User: The target is a beta-lactamase hydrolase-like protein (phosphatase-like domain-containing) from Betaproteobacteria.

Target sequence: MQITKINDLYSATGQINVDDLDQISENGFKTIICFRPQDEDKENQPKHDILKKEAKKRGLSFVSLPVIPGQVTDDNINQFSKEFSKNEQPILGYCRSGGRAKSIYQAYEQHQKN

Starting nanobody, numbered sequentially rather than by an antibody scheme: QVQLVESGGGLVQAGGSLRLSCAASGITDSIISEAWYRQDPGKQRALVARILRDGETFYDDSVKGRFTISRDNAKNTVHLQMNSLKPEDTAVYYCNALLLRPPRIYWGQGTQVTVSS

The two are predicted to dock like this:
């Protein structure tokens, strides 16, 4: 699992599995945000309800915020702003490759500057 | 530099009330949320109450109906009104603030609350 640290409060990564959750918890993350729609990859994508249940066992919050690849919307930015304010940091965002997780945060930062 | 200073802790008998205050100074950007956490010996800090920039509040189930978080934006001060205190509310209470730019959390030094039987 390769994590890209964006700042002290937010990092991005690609798809995670149940086997990654101990490391995520030990690294000090408190909240996971999933940007993948359920069943985006029917063969290789872990079930969100399983990841959520297993994250809870380790004291991690799991939040779904589906983002269509290449299409970060104003609604996505507003939802991210709410979840970032509401949930405990540091936050680990993930999608398939980490690209959406990085892009939503960059869009969020740009939106706040205006 | 940003500083958060808690006050209002102390010793109180069960059933009593305390009002905690968290005064923020050195704020140069928007605060997007503030919270009160508690820490029991040997445990990690646990959320008690949170207030967002839009005024929406969230509470741990154990304190709903007894504790109220509020914010005085003019003074950059957040309060925790603690009513109907129980011995299990005994802990060190910390405030924190999440700033917008750069996104960073600042913590106070903590204030002891002790509730006796």
């Amino acid at each position: 699992m390769q994590i890209t640290k964006i700042n002290d409060l937010y990092s991005a990564t690609g798809q995670i599995n149940v086997d990654d959750l101990d490391q995520i918890s030990e690294n000090g993350f408190k909240t996971i945000i999933c940007f993948r729609p359920q069943d985006e990859d029917k063969e290789n994508q872990p079930k969100h309800d399983i990841l959520k249940k297993e994250a809870k066992k380790r004291g991690l919050s799991f939040v779904s915020l589906p983002v269509i690849p290449g299409q970060v919307t104003d609604d996505n930015i507003n939802q991210f702003s709410k979840e970032f304010s509401k949930n405990e940091q540091p936050i680990l965002g993930y999608c398939r490759s980490g690209g959406r997780a990085k892009s939503i945060y960059q869009a969020y930062e740009q939106h706040q500057k205006n | 530099q940003v500083q958060l200073v808690e006050s209002g802790g102390g010793l109180v008998q069960a059933g009593g009330s305390l009002r905690l205050s968290c005064a923020a100074s050195g704020i140069t950007d928007s605060i997007i949320s503030e919270a009160w956490y508690r820490q029991d010996p040997g445990k990690q800090r646990a959320l008690v109450a949170r207030i967002l920039r839009d005024g929406e509040t969230f509470y741990d189930d154990s304190v709903k109906g007894r504790f109220t978080i509020s914010r005085d934006n003019a003074k950059n001060t957040v309060h925790l009104q603690m009513n109907s205190l129980k011995p299990e509310d005994t802990a060190v209470y910390y405030c924190n603030a999440l700033l917008l730019r750069p996104p960073r959390i600042y913590w106070g030094q903590g204030t002891q609350v002790t509730v006796s039987s």

Every structure here is a model, so each effect on binding is a prediction, not a measurement.

Does L100F cost us anything in binding?

Expert: No, it is predicted to gain binding and becomes the baseline. In CDR3, L100 meets only target Q112, whereas F100 also lies against helix residues Y108 and E109, probably thanks to its broader surface. Binder L98 and P103 also settle against target L9, and binder S33 gains a hydrogen bond to the target's S85 backbone.

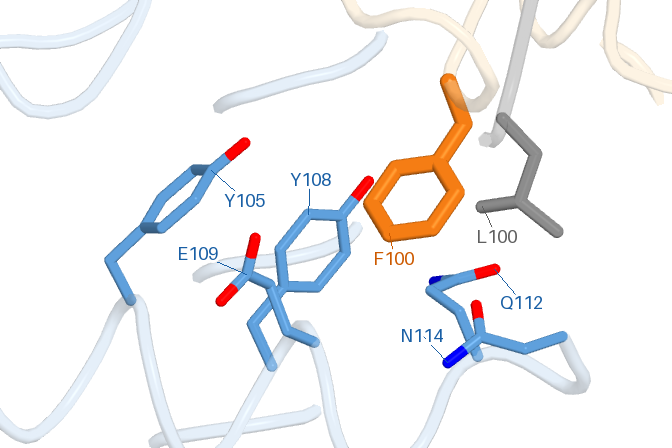
L100F beside target Y108, E109 and Q112, with the old side chain gray, the new one orange and target residues blue. Here and below, any dashes link polar atoms that lie close in one sampled model; a bond that most other predictions lack is treated as absent in the text.

User: Could F100M boost affinity?

Expert: No, predicted binding stays about level, so F100 stays. Methionine keeps target Y108 but trades E109 and Q112 for F84. Binder I32 shifts from target F84 to S85, while the S33 hydrogen bond and binder Y37's packing against target E88 disappear. A flexible hydrophobic chain apparently finds a comparable fit.

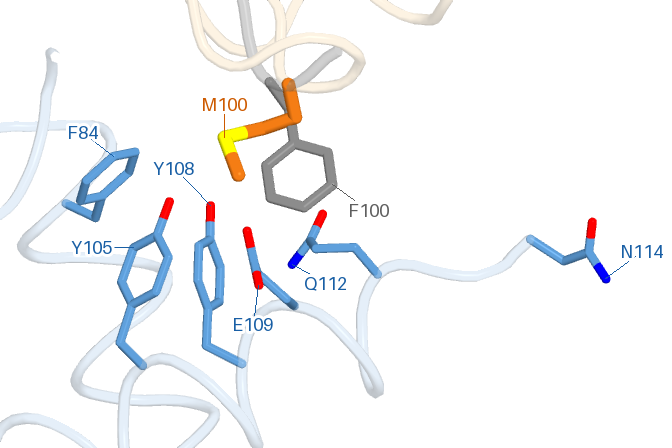
F100M near target F84, Y108, E109 and Q112.

User: What happens to affinity when I105Q is introduced?

Expert: Predicted affinity rises, and Q105 joins the baseline. This CDR3 position moves from touching target L9 to resting against Q89, a polar loop residue that may suit an amide. Binder I32 adds contact with target S85, but the S33 hydrogen bond and Y37 packing are lost, so the contacts only partly explain the gain.

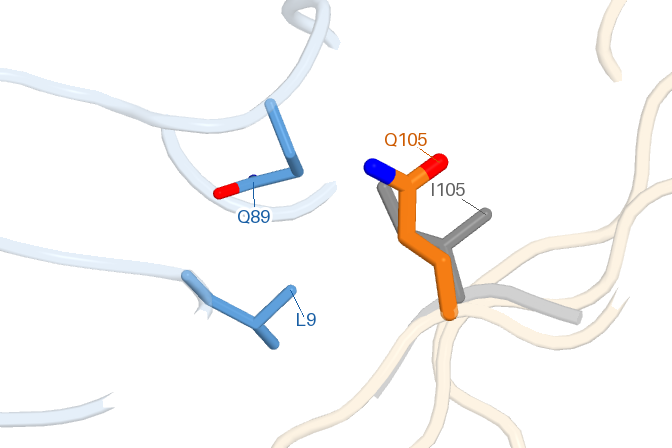
I105Q with target L9 and Q89.

User: Indicate whether P103R raises, lowers or preserves binding.

Expert: It lowers predicted binding sharply, leaving no reliable bound arrangement. In the baseline, P103 of CDR3 nestles against target N7 and L9. Proline is compact and restrains the loop, and a long, charged arginine probably sacrifices both advantages.

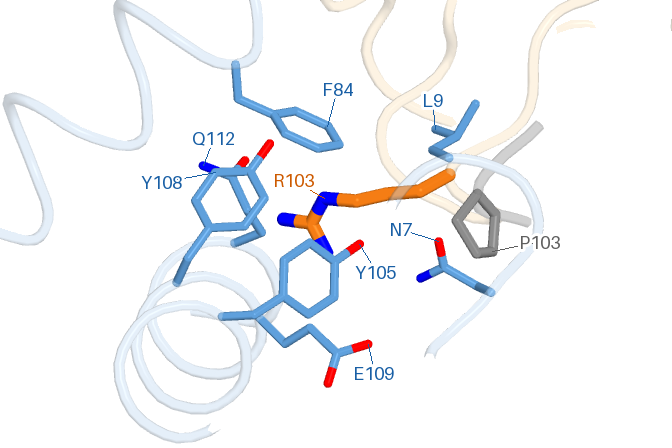
P103R overlaid on the baseline pose, near target N7 and L9.

User: Should R50L be considered a downgrade from the baseline?

Expert: Yes, a large predicted downgrade, with no convincing docking. R50, in CDR2, lies along target K86 and hydrogen-bonds to its backbone. Leucine is shorter and its side chain cannot donate that bond, which may explain the loss.

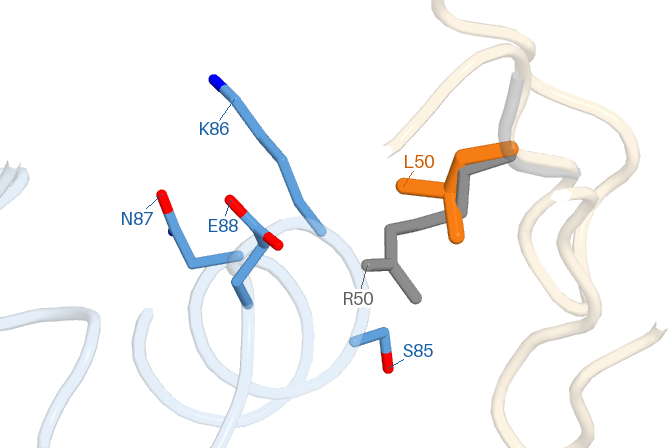
R50L overlaid on the baseline pose, near target S85, K86 and E88.

User: Classify I32L/S33A/E34M: enhancing, neutral or detrimental?

Expert: Enhancing, by prediction, and all three CDR1 replacements enter the baseline. L32 keeps the hydrophobic contact with target F84 but gives up I32's contact with S85. Position 33 only grazes target S85 before and after, and neither E34 nor M34 has a steady partner. The contacts don't explain the gain, and no single replacement can take the credit.

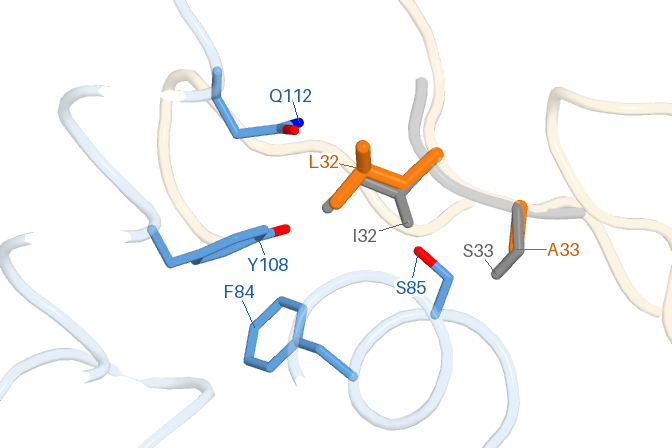
The I32L and S33A replacements near target F84 and S85.

User: Does L32A/R50G/R101I cost us any binding?

Expert: Yes, predicted binding drops steeply, and the complex becomes uncertain. Alanine shortens the side chain meeting target F84, glycine removes the one lying along K86, and isoleucine replaces a CDR3 arginine that only brushes Q112 and K113. Given R50L, losing R50 could be enough, but the effects aren't separable.

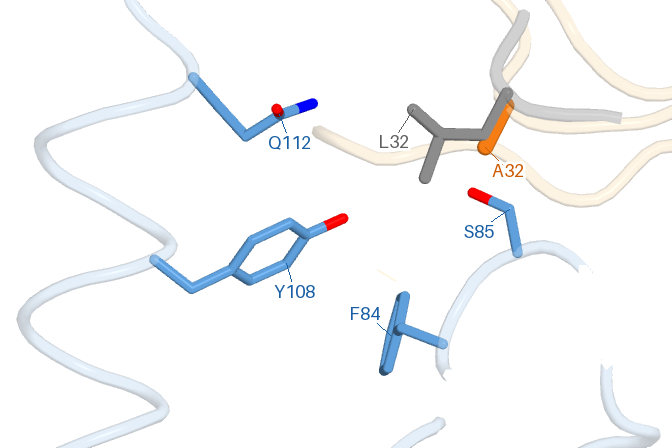
L32A overlaid on the baseline pose, near target F84 and S85.

User: Could A33V/L52D/P103F strengthen binding?

Expert: No, it is expected to weaken binding greatly, and no dependable pose emerges. L52, in CDR2, rests against target K82, S85 and K86. Aspartate might seem suited to lysines, but it gives up nonpolar surface that can cover their stems. Phenylalanine removes the proline beside target N7 and L9, and valine adds bulk near S85. Any of these could contribute.

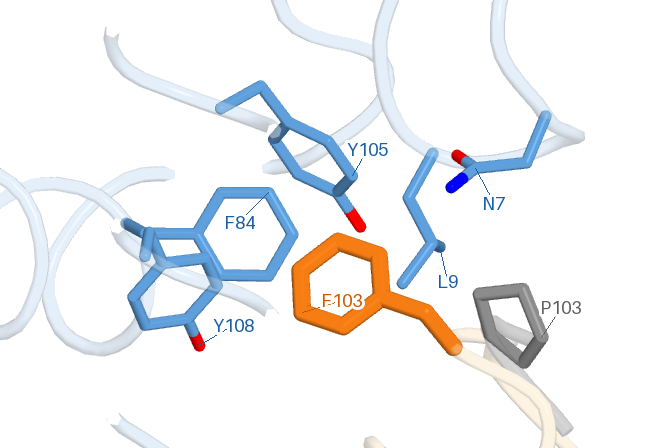
P103F overlaid on the baseline pose, near target N7 and L9.

User: What happens to affinity with R101Y?

Expert: Predicted affinity holds about steady, and R101 is kept. The arginine only skims target Q112 and K113, and tyrosine finds no lasting partner, so there seems to be little to lose or gain here in this baseline.

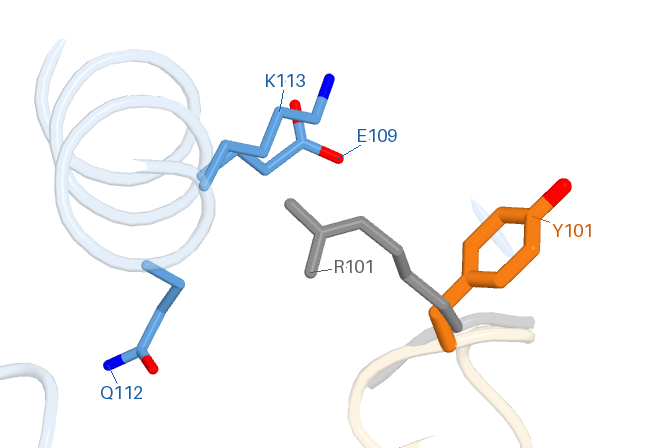
R101Y with target E109, Q112 and K113.

User: Does E56W raise, lower or preserve binding?

Expert: It lowers predicted binding severely, and the binder's placement becomes unreliable. E56, in CDR2, forms a salt bridge with K82 on a target helix. Tryptophan removes the negative charge and adds a bulky ring, so the charge pairing probably matters.

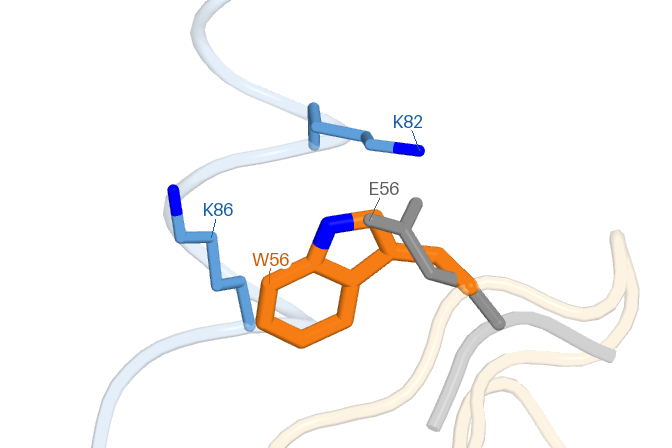
E56W with target K82 and K86.

User: Is L32Y/F100I/R101S a downgrade from the baseline?

Expert: Yes, a major one in the predictions, with no trustworthy complex. Tyrosine may crowd the spot where L32 meets target F84, and beta-branched isoleucine may not span Y108, E109 and Q112 as F100 does. Serine removes only R101's faint contacts, making it the least obvious suspect, though none is isolated.

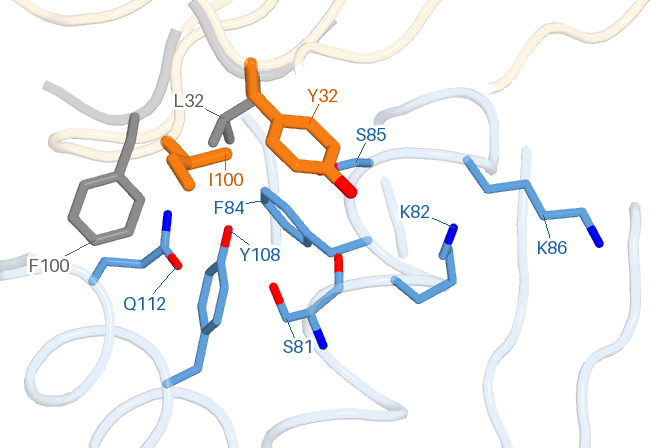
L32Y and F100I overlaid on the baseline pose, near target F84, S85, Y108 and Q112.

User: How would you classify R50H: enhancing, neutral or detrimental?

Expert: Strongly detrimental, as modelled, and no clear binding mode survives. R50 lies against target K86 in the baseline. Histidine can form hydrogen bonds, yet it is shorter and mostly uncharged. Together with R50L, this suggests that the site needs arginine's reach, and perhaps its charge, beyond mere polarity or greasiness.

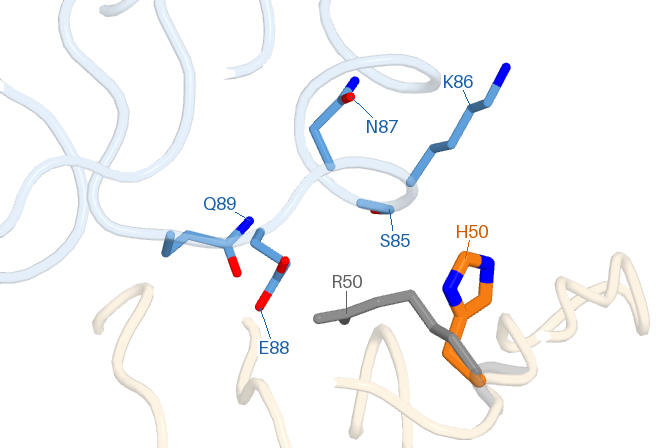
R50H overlaid on the baseline pose, near target K86, N87 and E88.

User: Does R53Y cost us anything?

Expert: Yes, predicted binding is lower, so R53 stays. This CDR2 arginine makes only glancing contact with target Q112, and tyrosine makes no consistent contact. So small a change doesn't readily explain the decline.

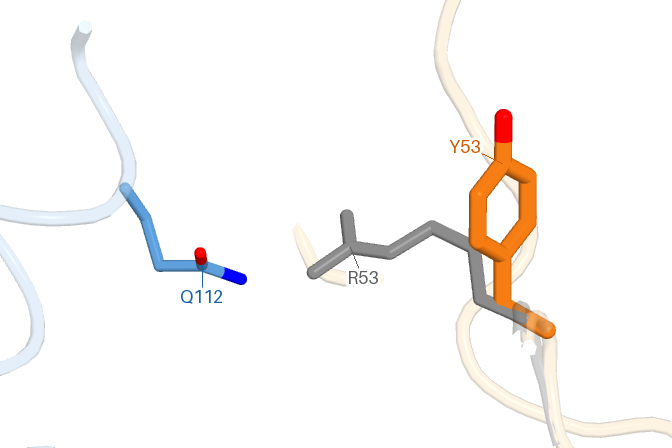
R53Y with target Q112.

User: Could L32M/E56F/L98Y boost binding?

Expert: No, predicted binding falls heavily, and the pose is left unresolved. Phenylalanine removes the salt bridge to target K82, as E56W does. Tyrosine enlarges CDR3's L98, which sits against target L9 and Q89, and methionine alters the side chain facing F84. The lost bridge is a plausible cause, but perhaps not the only one.

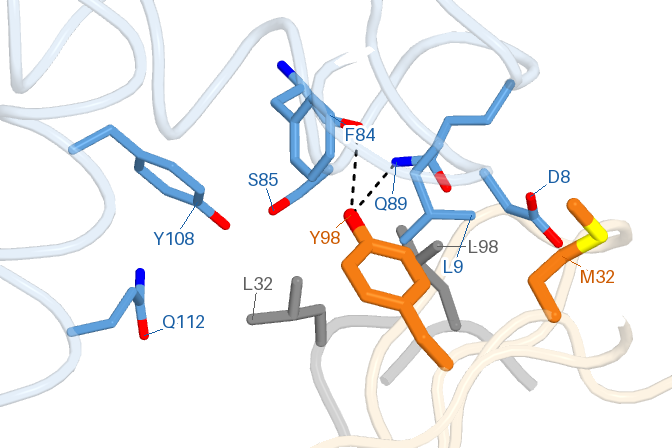
L98Y and L32M near target L9, F84 and Q89.

User: What happens to affinity when L52M/F100I/R104Y is introduced?

Expert: Predicted affinity falls a long way, and the binder has no well-defined position. R104, in CDR3, forms a salt bridge with target D8 that tyrosine cannot make. Methionine reshapes the contact with target K82, S85 and K86, and isoleucine removes the ring against Y108. F100I now appears in two poor candidates, but never alone, so blame remains uncertain.

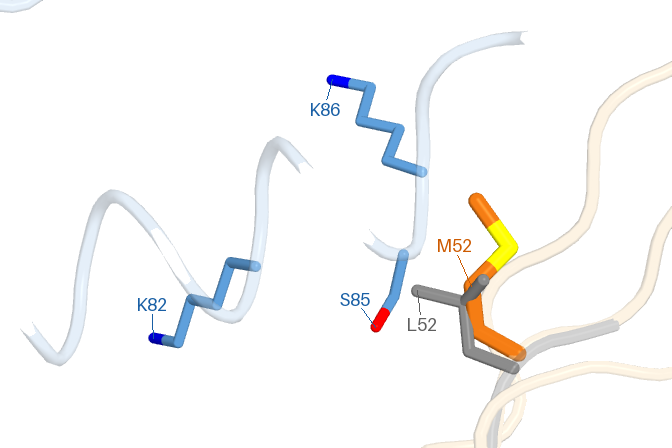
L52M with target K82, S85 and K86.

User: Indicate whether L98F raises, lowers or preserves binding.

Expert: It lowers predicted binding drastically, with no credible docked form. L98 fits against target L9 and Q89. Phenylalanine is also hydrophobic, so size or shape is the likelier problem, which also fits the candidate carrying L98Y.

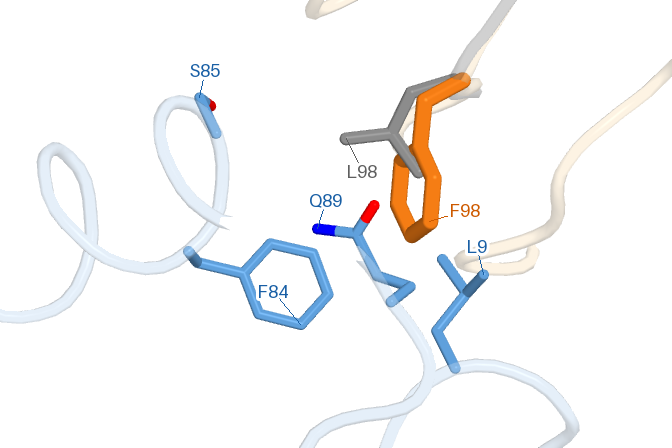
L98F overlaid on the baseline pose, near target L9, F84, S85 and Q89.

User: Should we consider L99N a downgrade?

Expert: No, it is a predicted upgrade and becomes the baseline. Leucine and asparagine alike make only marginal contact with target L9. The gains are nearby: binder L98 adds target S85, and R101 hydrogen-bonds to the target backbone at E109. Asparagine may help indirectly, by adjusting how CDR3 sits.

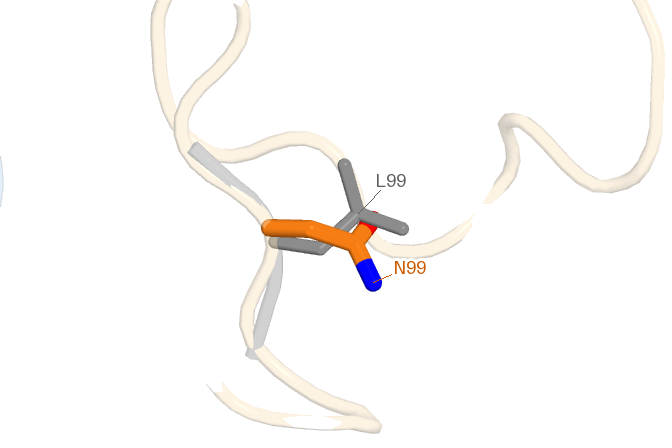
L99N, with no target residue close enough to be drawn.

User: Classify E56T/L98I/R101S: enhancing, neutral or detrimental?

Expert: Detrimental, by a wide predicted margin. T56 loses the salt bridge to target K82, and binder L52 lets go of that lysine too. I98 keeps target Q89 but loses L9 and S85. S101 lacks R101's hydrogen bonds to the target's E109 and Q112 backbone. Binder Q105 gains a hydrogen bond to the target's Q89 backbone, apparently too little to offset the combined losses.

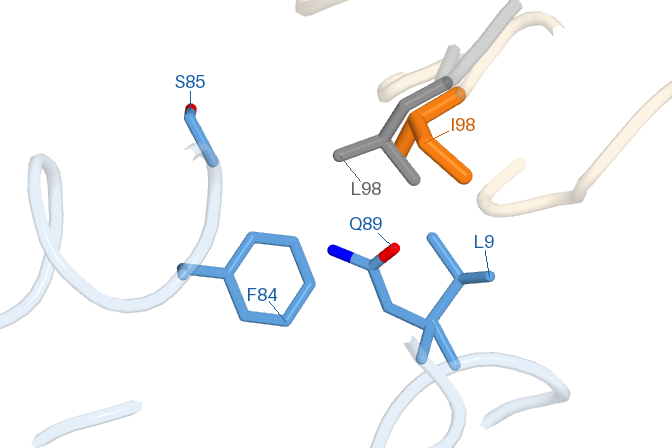
L98I with target L9, F84, S85 and Q89.

User: Which design comes out best, and what does this target want from a binder?

Expert: The best carries I32L/S33A/E34M/L99N/L100F/I105Q. It is predicted to bind far better than the start, and its modelled interface is well defined.

Its sequence is: QVQLVESGGGLVQAGGSLRLSCAASGITDSILAMAWYRQDPGKQRALVARILRDGETFYDDSVKGRFTISRDNAKNTVHLQMNSLKPEDTAVYYCNALNFRPPRQYWGQGTQVTVSS

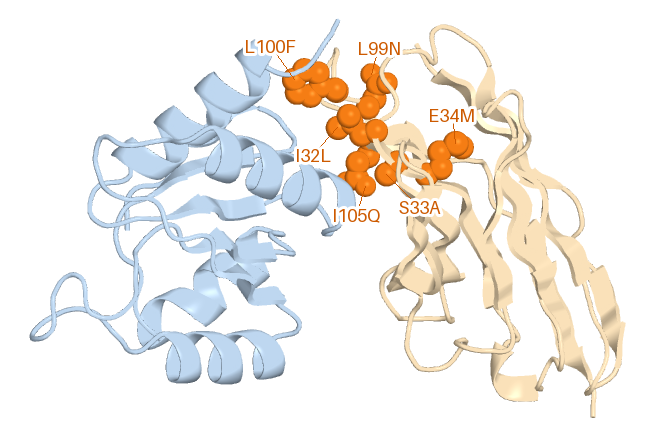
The whole final complex, with the target pale blue, the binder pale orange and side chains that differ from the start as orange spheres.

The predictions favor long or charged side chains where CDR2 meets the target's lysines: R50 reaching the K86 backbone and acidic E56 pairing with K82. Around them, binder L52 covers target K82 and S85, and F58 rests against K86. In the framework, Y37 and Q44 hydrogen-bond to target E88 and K30 respectively, and L47 adjoins E88, though these three and F58 are never varied.

Elsewhere they favor hydrophobic side chains of the right shape: L32 against target F84, L98 against L9, S85 and Q89, and compact P103 against N7 and L9. Position 100 suits phenylalanine across target Y108, E109 and Q112, with methionine about as good. Amides do well at binder positions 99 and 105. R101 ends up bonded to the target backbone, though tyrosine is tolerated there before L99N.

The predictions argue against shortening R50, removing the charge at 56, placing an aromatic ring at 98 or replacing P103 with something large, and less strongly against R53Y. Aspartate at 52, isoleucine at 100 and the loss of R104 appear only in poor combinations, so they are suspect but untested individually.